User: The target is COX assembly mitochondrial protein from Triticeae: MHPHLTLHRHPMCAEIIEEFQKCHVDHPIKKFFGECTDLKIKLDRCFRQEKAVKRKANFEESKKFKERLQAYKKEMAEKENES
The starting binder, a nanobody numbered sequentially, is: QVQLVESGGGLVQAGGSLRLSCAVSGRIYRVFGLGWFRQAPGKEREFVATITAATGRTLYADSVKGRFTISRDTAKNMVFLQMNSLKIEDTALYYCAVEAIVYLNDYGDAEVGDYWGQGTQVTVSS

Computed backbone of the complex, before any changes:
């Protein structure tokens, strides 16, 4: 199974998802007319935050990888000069 | 991308029956509720029936209670509206709607939204 085809869980937003679900249970008619809108806005914000956290983590990993690669290149160049 | 496609509309005599179907497709993480709405010419869209995804609880507009039944096939991502004892006043364009969390891509980015079909025409004649 390729990682790109796997459905993801949303642990960061799980509580808001459950609150939104409860709102639908409690207000089944009015949900289509904005009764749960505050929770929907919270959930939209949470998904955007989740995306930003993922982007930041990927950036820091890429930065760390580039730094390690540069250190390795410098080490290898120093060893070649000793020969 | 989420799509809702209604079918089963048509012309029927008063007292008759129709069964509407709504096929829901797309990358859906969680469905919260499904419903049927209708709009007659020159009138505002009105609520007909809803079913809560978590509990299966149903609610109906007073004008259709006892005559219409909403149901769902979760495995096939379908919602149905069985319409019995149809009246001329039931003539309208019938819309399926869903509120759900859907995936925007294969990497798990998501949004919550309301999704509507294009509607299916029901015409009841005397």

Model: All structures and binding outcomes here are computed predictions, not laboratory measurements.

User: How would Gly33 to Thr, in the binder's CDR1, change engagement with the target?

Model: It is predicted to strengthen engagement. Glycine only grazes target Phe32, whereas threonine hydrogen-bonds to target His24, probably supplying an anchor that glycine cannot. Binder Phe47 and Leu59 also reach target Lys30, though binder Arg57 loses a hydrogen bond. This design becomes the reference, the best so far, on which the next is built.

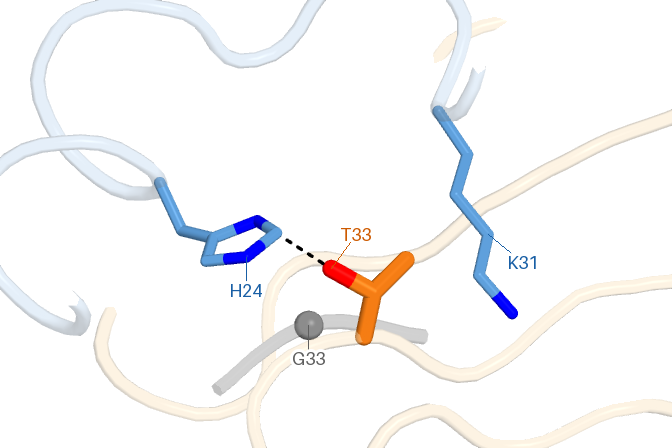
Gly33 to Thr near target His24 and Lys31, with the old residue gray, the new one orange and the target blue. These views use one predicted model apiece and draw its polar contacts as dashes; the description keeps to bonds found in a majority of the models.

User: Does Asp114 to Thr, in CDR3, leave binding intact?

Model: Yes, and predicted binding improves. Aspartate forms a salt bridge with target Lys40; threonine hydrogen-bonds to that lysine and also rests against target Phe33. Binder Glu99 already pairs with Lys40, so a partly nonpolar neighbour may be more useful than a second acid. The reference now includes Thr114.

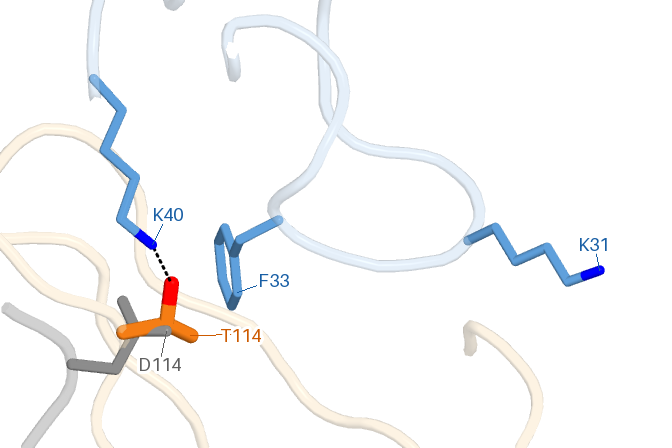
Asp114 to Thr with target Phe33 and Lys40.

User: Do Thr33 to Trp, Thr52 to Ile and Gly108 to Asp together improve binding?

Model: Yes, in the prediction. Trp33 gives up the hydrogen bond and lies against target His24 and Ile29. Ile52, in CDR2, extends threonine's contact with target Val25 to Pro28. Asp108, in CDR3, makes a backbone hydrogen bond to target Lys54, which glycine hardly touches. Binder Tyr60 and Asp62 also engage target Lys30. No single substitution can take the credit, and all three enter the reference.

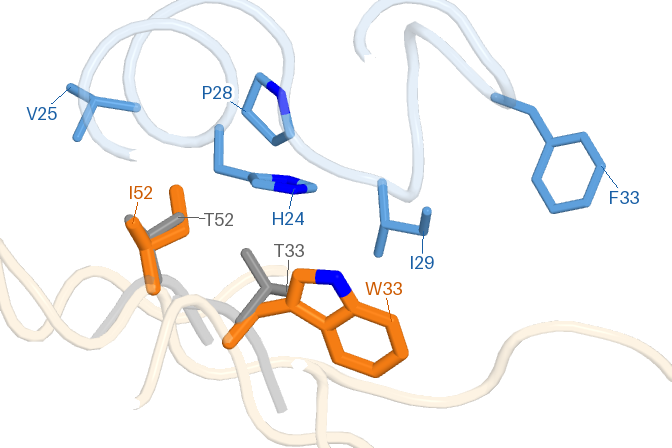
Thr33 to Trp and Thr52 to Ile with target His24, Val25, Pro28 and Ile29.

User: Is binding gained or reduced with Arg30 to Asn, in CDR1?

Model: Predicted binding is reduced. Arginine forms a salt bridge with target Glu18 and a hydrogen bond with Gln21. Asparagine touches target Thr6 instead, apparently lacking the reach and charge to hold that helix. Arg30 stays.

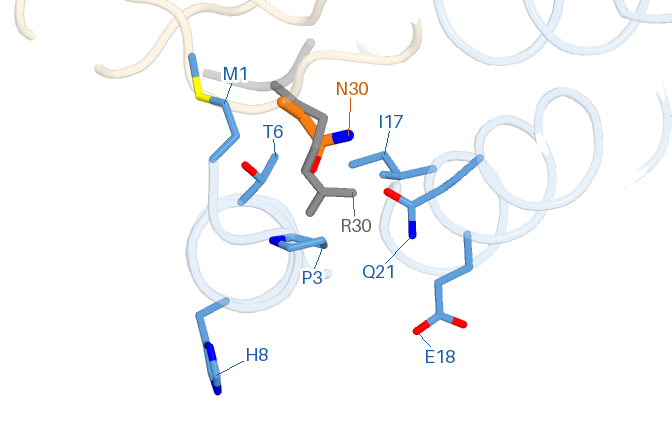
Arg30 to Asn with target Thr6, Glu18 and Gln21.

User: How would Phe32 to Arg, in CDR1, change engagement?

Model: It is predicted to weaken engagement sharply. The binder's phenylalanine sits against target Phe20, Gln21 and His24. With arginine, no reliable binding arrangement emerges, which suggests that this patch suits a flat, nonpolar ring better than a flexible, charged chain. The reference stands.

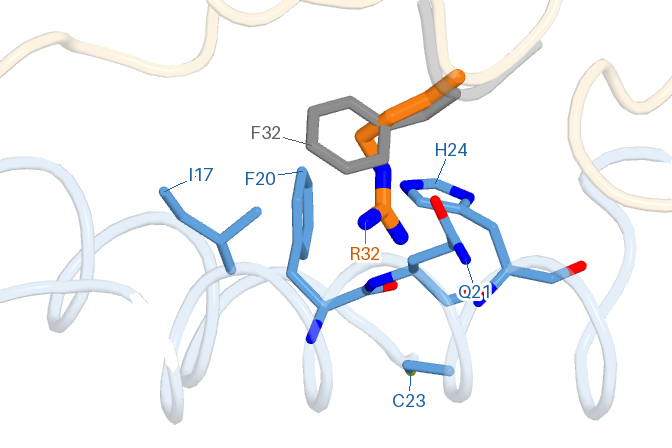
Phe32 to Arg, overlaid on the reference pose, with target Phe20, Gln21 and His24.

User: Do Tyr29 to Gln, Phe32 to Tyr and Ala110 to His together leave binding intact?

Model: No, predicted binding is severely impaired. In the reference, Tyr29 in CDR1 lies along target His8, Arg9 and His10, binder Phe32 covers the patch around Phe20, and Ala110 in CDR3 meets target Phe47. Removing a ring, adding a hydroxyl or enlarging alanine could each interfere, but the complex is too uncertain to assign blame. None is kept.

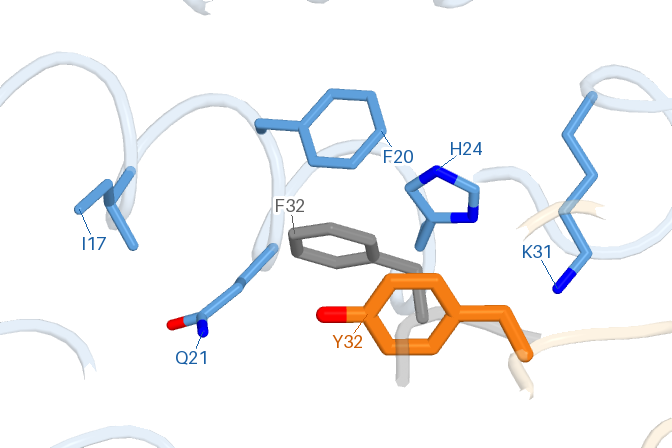
Phe32 to Tyr with target Phe20, Gln21 and His24.

User: Does Asp108 to Thr improve binding?

Model: No, it makes predicted binding worse. Both residues hydrogen-bond to target Lys54 through their backbone, but with threonine, binder Tyr107 loses its own bond to Lys54 and Asp109 loses its salt bridge to target Arg55. Aspartate may favor the right loop shape, or add useful negative charge beside this basic stretch. It remains.

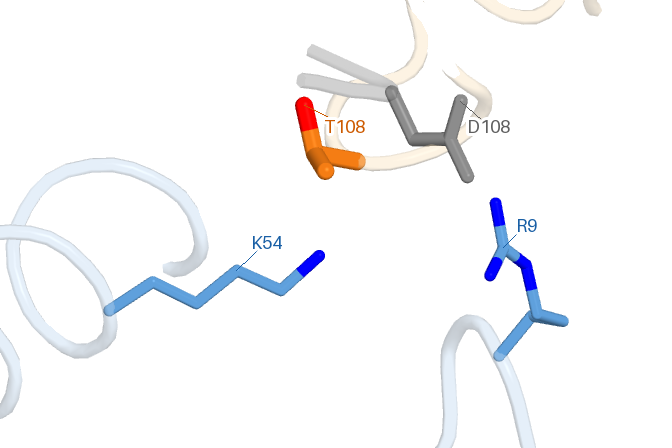
Asp108 to Thr with target Arg9 and Lys54.

User: Is binding gained or reduced with Ile52 to Ser?

Model: Reduced, by the prediction. Isoleucine covers target Val25 and Pro28, while serine makes no lasting contact, and binder Leu59, Tyr60 and Asp62 let go of target Lys30. A small polar side chain seems a poor match for this hydrophobic spot, so Ile52 stays.

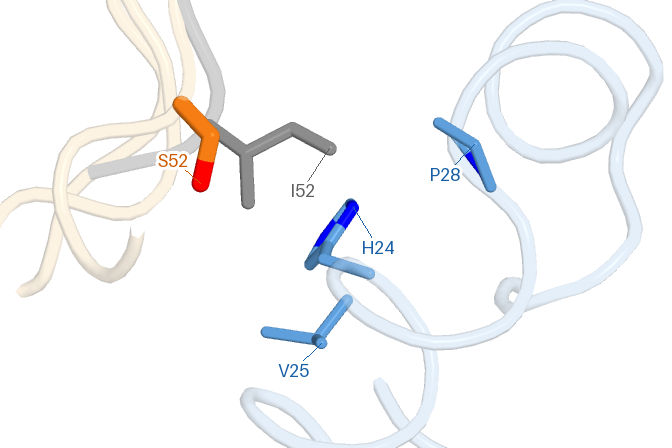
Ile52 to Ser with target Val25 and Pro28.

User: How would Glu99 to Pro, in CDR3, change engagement?

Model: The computed engagement is much weaker. Glutamate lies against target Phe20, hydrogen-bonds to His24 and forms a salt bridge with Lys40, linking two target helices. Proline sustains none of this and may also distort the base of the loop. The reference keeps Glu99.

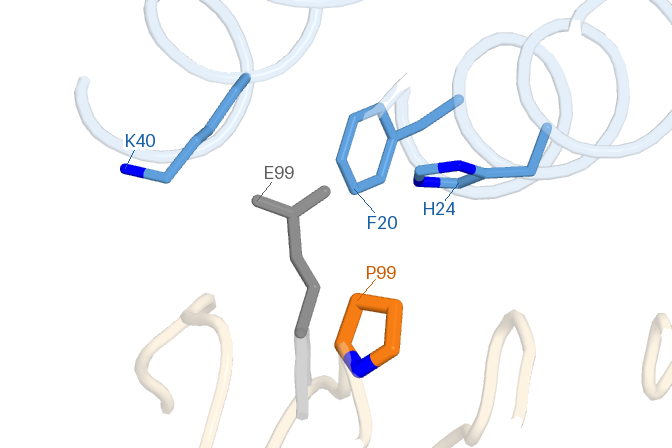
Glu99 to Pro with target Phe20, His24 and Lys40.

User: Does Tyr29 to Phe leave binding intact?

Model: No, it is predicted to impair binding greatly. The ring still touches target His10 but trades His8 and Arg9 for Thr6, and distant contacts with target Ile29 and Lys30 drop away. Tyrosine's hydroxyl may help seat the ring against this polar loop, although it shows no hydrogen bond and the contacts do not explain so large a loss. Tyr29 stays.

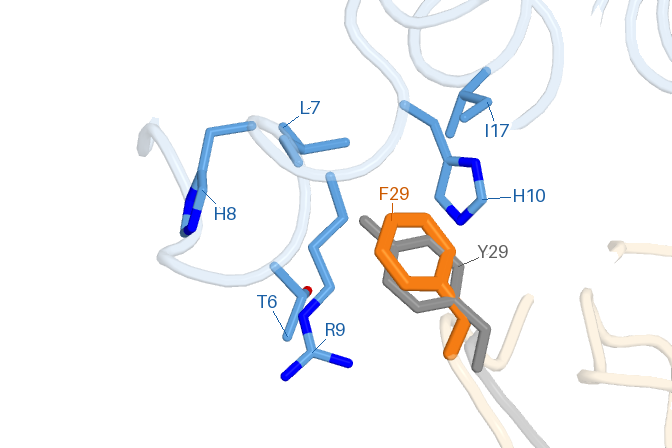
Tyr29 to Phe with target Thr6, His8, Arg9 and His10.

User: Does Asp109 to Glu, in CDR3, improve binding?

Model: No, it is roughly neutral in the prediction. Aspartate touches target Lys51 and forms salt bridges with Lys54 and Arg55. Glutamate keeps Lys51 and Arg55 but loses Lys54, as does the backbone of binder Asp108. The flexible basic side chains here seem to accommodate either acid. The reference retains Asp109.

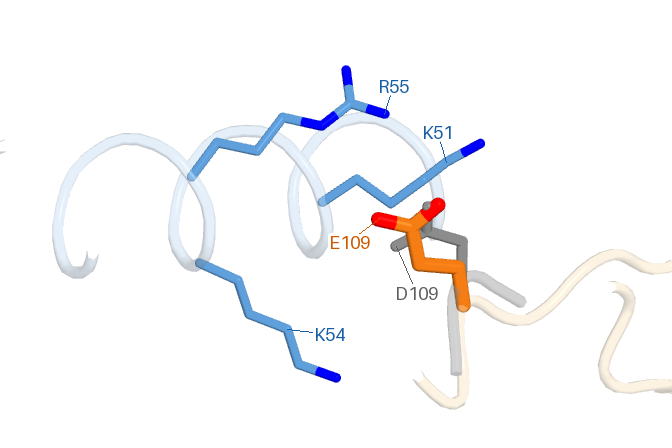
Asp109 to Glu with target Lys51, Lys54 and Arg55.

User: Is binding gained or reduced with Ile52 to Ala?

Model: The prediction is for reduced binding. Like serine, alanine fails to hold target Val25 and Pro28, and binder Trp33 shifts from target Ile29 toward Lys31 and Phe32. Since alanine is nonpolar, the shared problem is probably too little bulk. Ile52 remains.

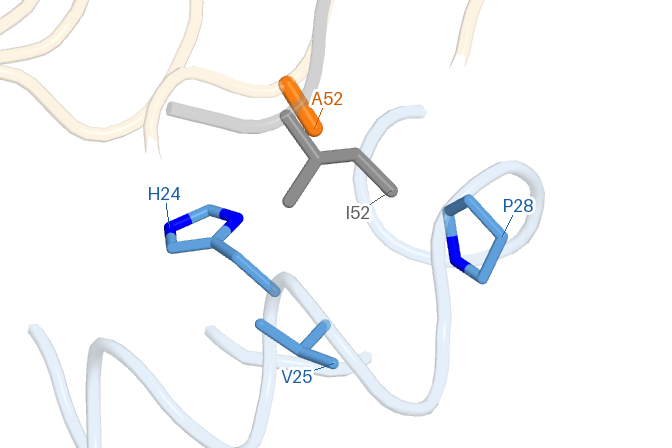
Ile52 to Ala with target His24, Val25 and Pro28.

User: How would Tyr29 to Arg change engagement?

Model: Predicted engagement falls steeply, and the binder finds no dependable placement. Arginine removes the ring that lies along target His8, Arg9 and His10, and its positive charge could be repelled by Arg9. The substitution is dropped.

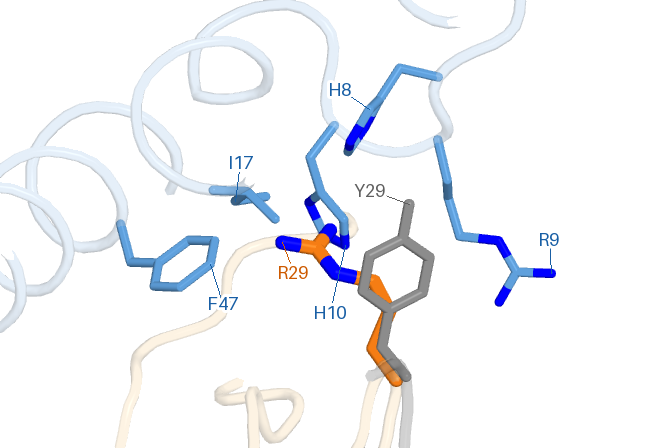
Tyr29 to Arg, overlaid on the reference pose, with target His8, Arg9 and His10.

User: Does Leu59 to Asn, in CDR2, leave binding intact?

Model: No, it impairs predicted binding. Leucine nestles against target Pro28 and Lys30, whereas asparagine just brushes Pro28 and Ile29. Binder Tyr60 and Asp62 also lose their polar links to Lys30. Leucine's hydrocarbon surface may steady the lysine for those partners, and it stays in the reference.

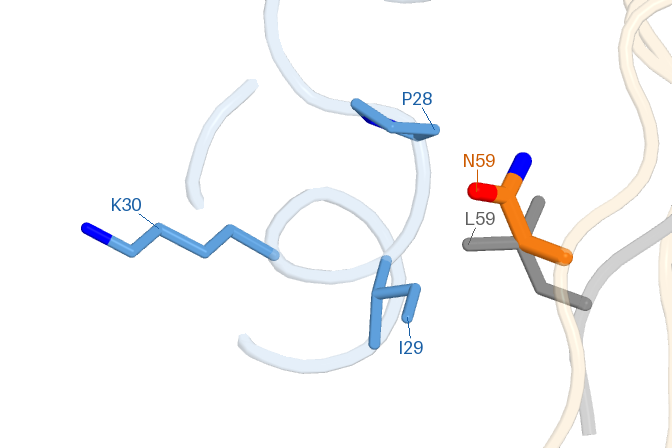
Leu59 to Asn with target Pro28, Ile29 and Lys30.

User: Does Tyr103 to Thr, in CDR3, improve binding?

Model: No, predicted binding is about the same. Tyrosine lies against target His10 and hydrogen-bonds to it, while threonine only skims Arg9, so that contact appears dispensable. Some packing on target Ile29 and Lys30 also disappears, which cautions against blaming such distant shifts for losses in other designs. The reference is unchanged.

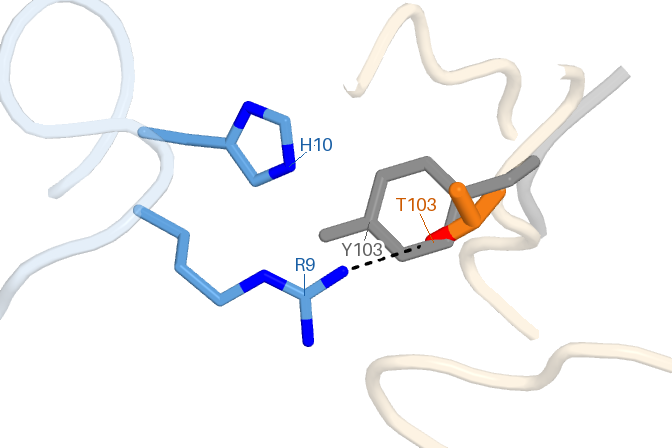
Tyr103 to Thr with target Arg9 and His10.

User: Is binding gained or reduced with Phe32 to Gln, Ala110 to Leu and Val112 to Lys together?

Model: Predicted binding is greatly reduced, with no trustworthy model of the complex. Glutamine removes the ring beside target Phe20, and leucine adds bulk at target Phe47. Lysine puts a charge where valine, in CDR3, fits among target Lys40, Leu43, Asp44 and Phe47. Any of these could be responsible, and none is carried forward.

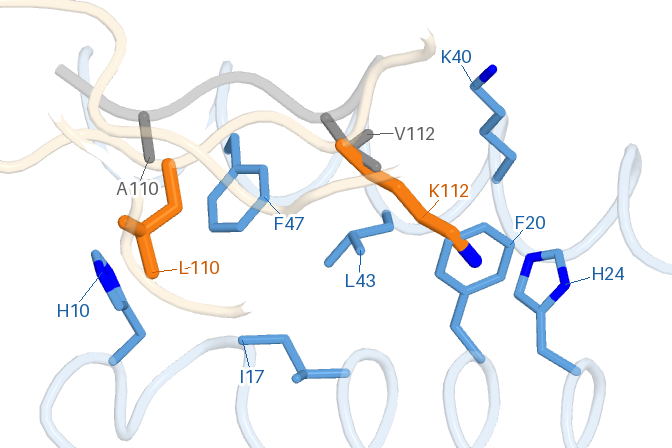
Val112 to Lys and Ala110 to Leu, overlaid on the reference pose, with target Lys40, Leu43 and Phe47.

User: How would Tyr29 to Asp change engagement?

Model: It weakens predicted engagement, though less than phenylalanine or arginine does. Aspartate loses tyrosine's contacts with target His8 and Arg9 but hydrogen-bonds to Thr6 and His10. Those bonds may partly compensate for the missing ring. The reference keeps tyrosine.

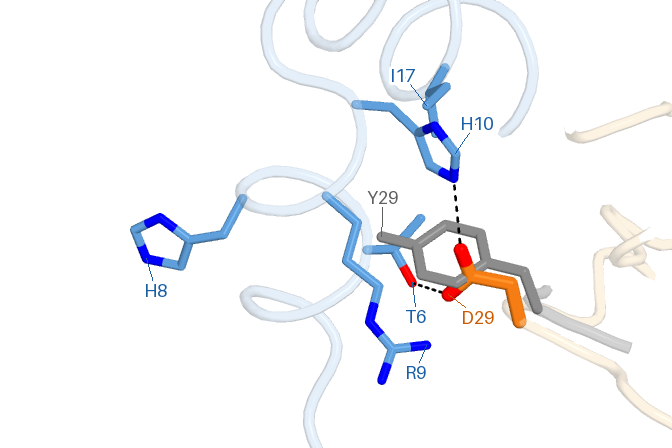
Tyr29 to Asp with target Thr6, His8, Arg9 and His10.

User: Does Tyr29 to Pro leave binding intact?

Model: No, the predicted loss is large. Proline keeps no stable contact with the target's His8 to His10 loop. It offers neither an aromatic face nor a polar side chain, and its rigid backbone may reshape CDR1. Tyr29 stays.

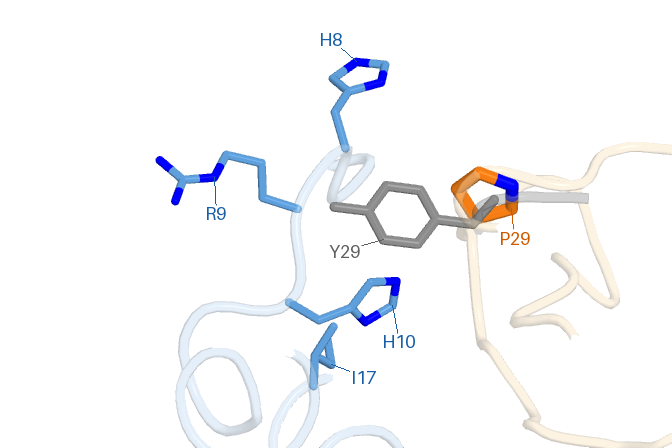
Tyr29 to Pro with target His8, Arg9 and His10.

User: Which design is best overall, and what does this target want from a binder?

Model: The best is the standing reference, which differs from the start by Gly33 to Trp, Thr52 to Ile, Gly108 to Asp and Asp114 to Thr. Its predicted binding is far better than the starting design's, with moderate confidence in the interface.

Its sequence is: QVQLVESGGGLVQAGGSLRLSCAVSGRIYRVFWLGWFRQAPGKEREFVATIIAATGRTLYADSVKGRFTISRDTAKNMVFLQMNSLKIEDTALYYCAVEAIVYLNDYDDAEVGTYWGQGTQVTVSS

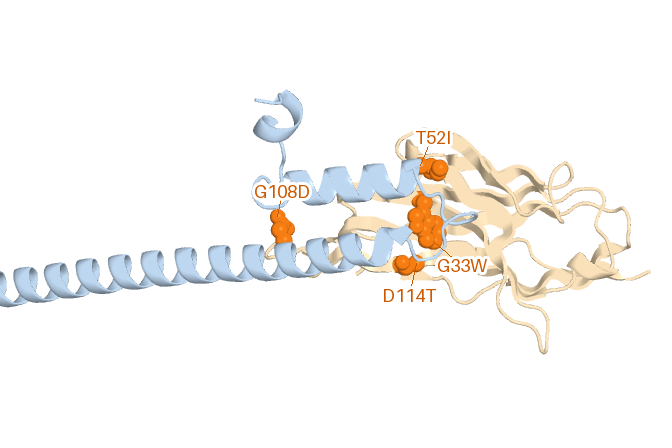
The whole final complex, with the target pale blue, the binder pale orange and the substituted side chains as orange spheres.

The predictions favor nonpolar cover over the target's Phe20 to Lys30 region: binder Phe32 against Phe20 and His24, and bulky aliphatic residues at binder positions 52 and 59 around Val25, Pro28 and Lys30. Binder Trp33 joins this surface, though its contribution is not isolated.

They also favor complementary charges: binder Arg30 for target Glu18, binder Glu99 for target Lys40 with Thr114 alongside, and binder Asp108 plus either acid at 109 near target Lys54 and Arg55. The target's His8 to His10 loop prefers tyrosine at binder position 29 over every replacement tried, while position 103 tolerates threonine.

The changes to avoid, on these predictions, are arginine or proline at binder position 29, or even removing its hydroxyl; arginine at 32; proline at 99; asparagine at 30 or 59; and small side chains at 52. Enlarging binder Ala110 or charging Val112 is suspect, but the evidence comes only from combined substitutions.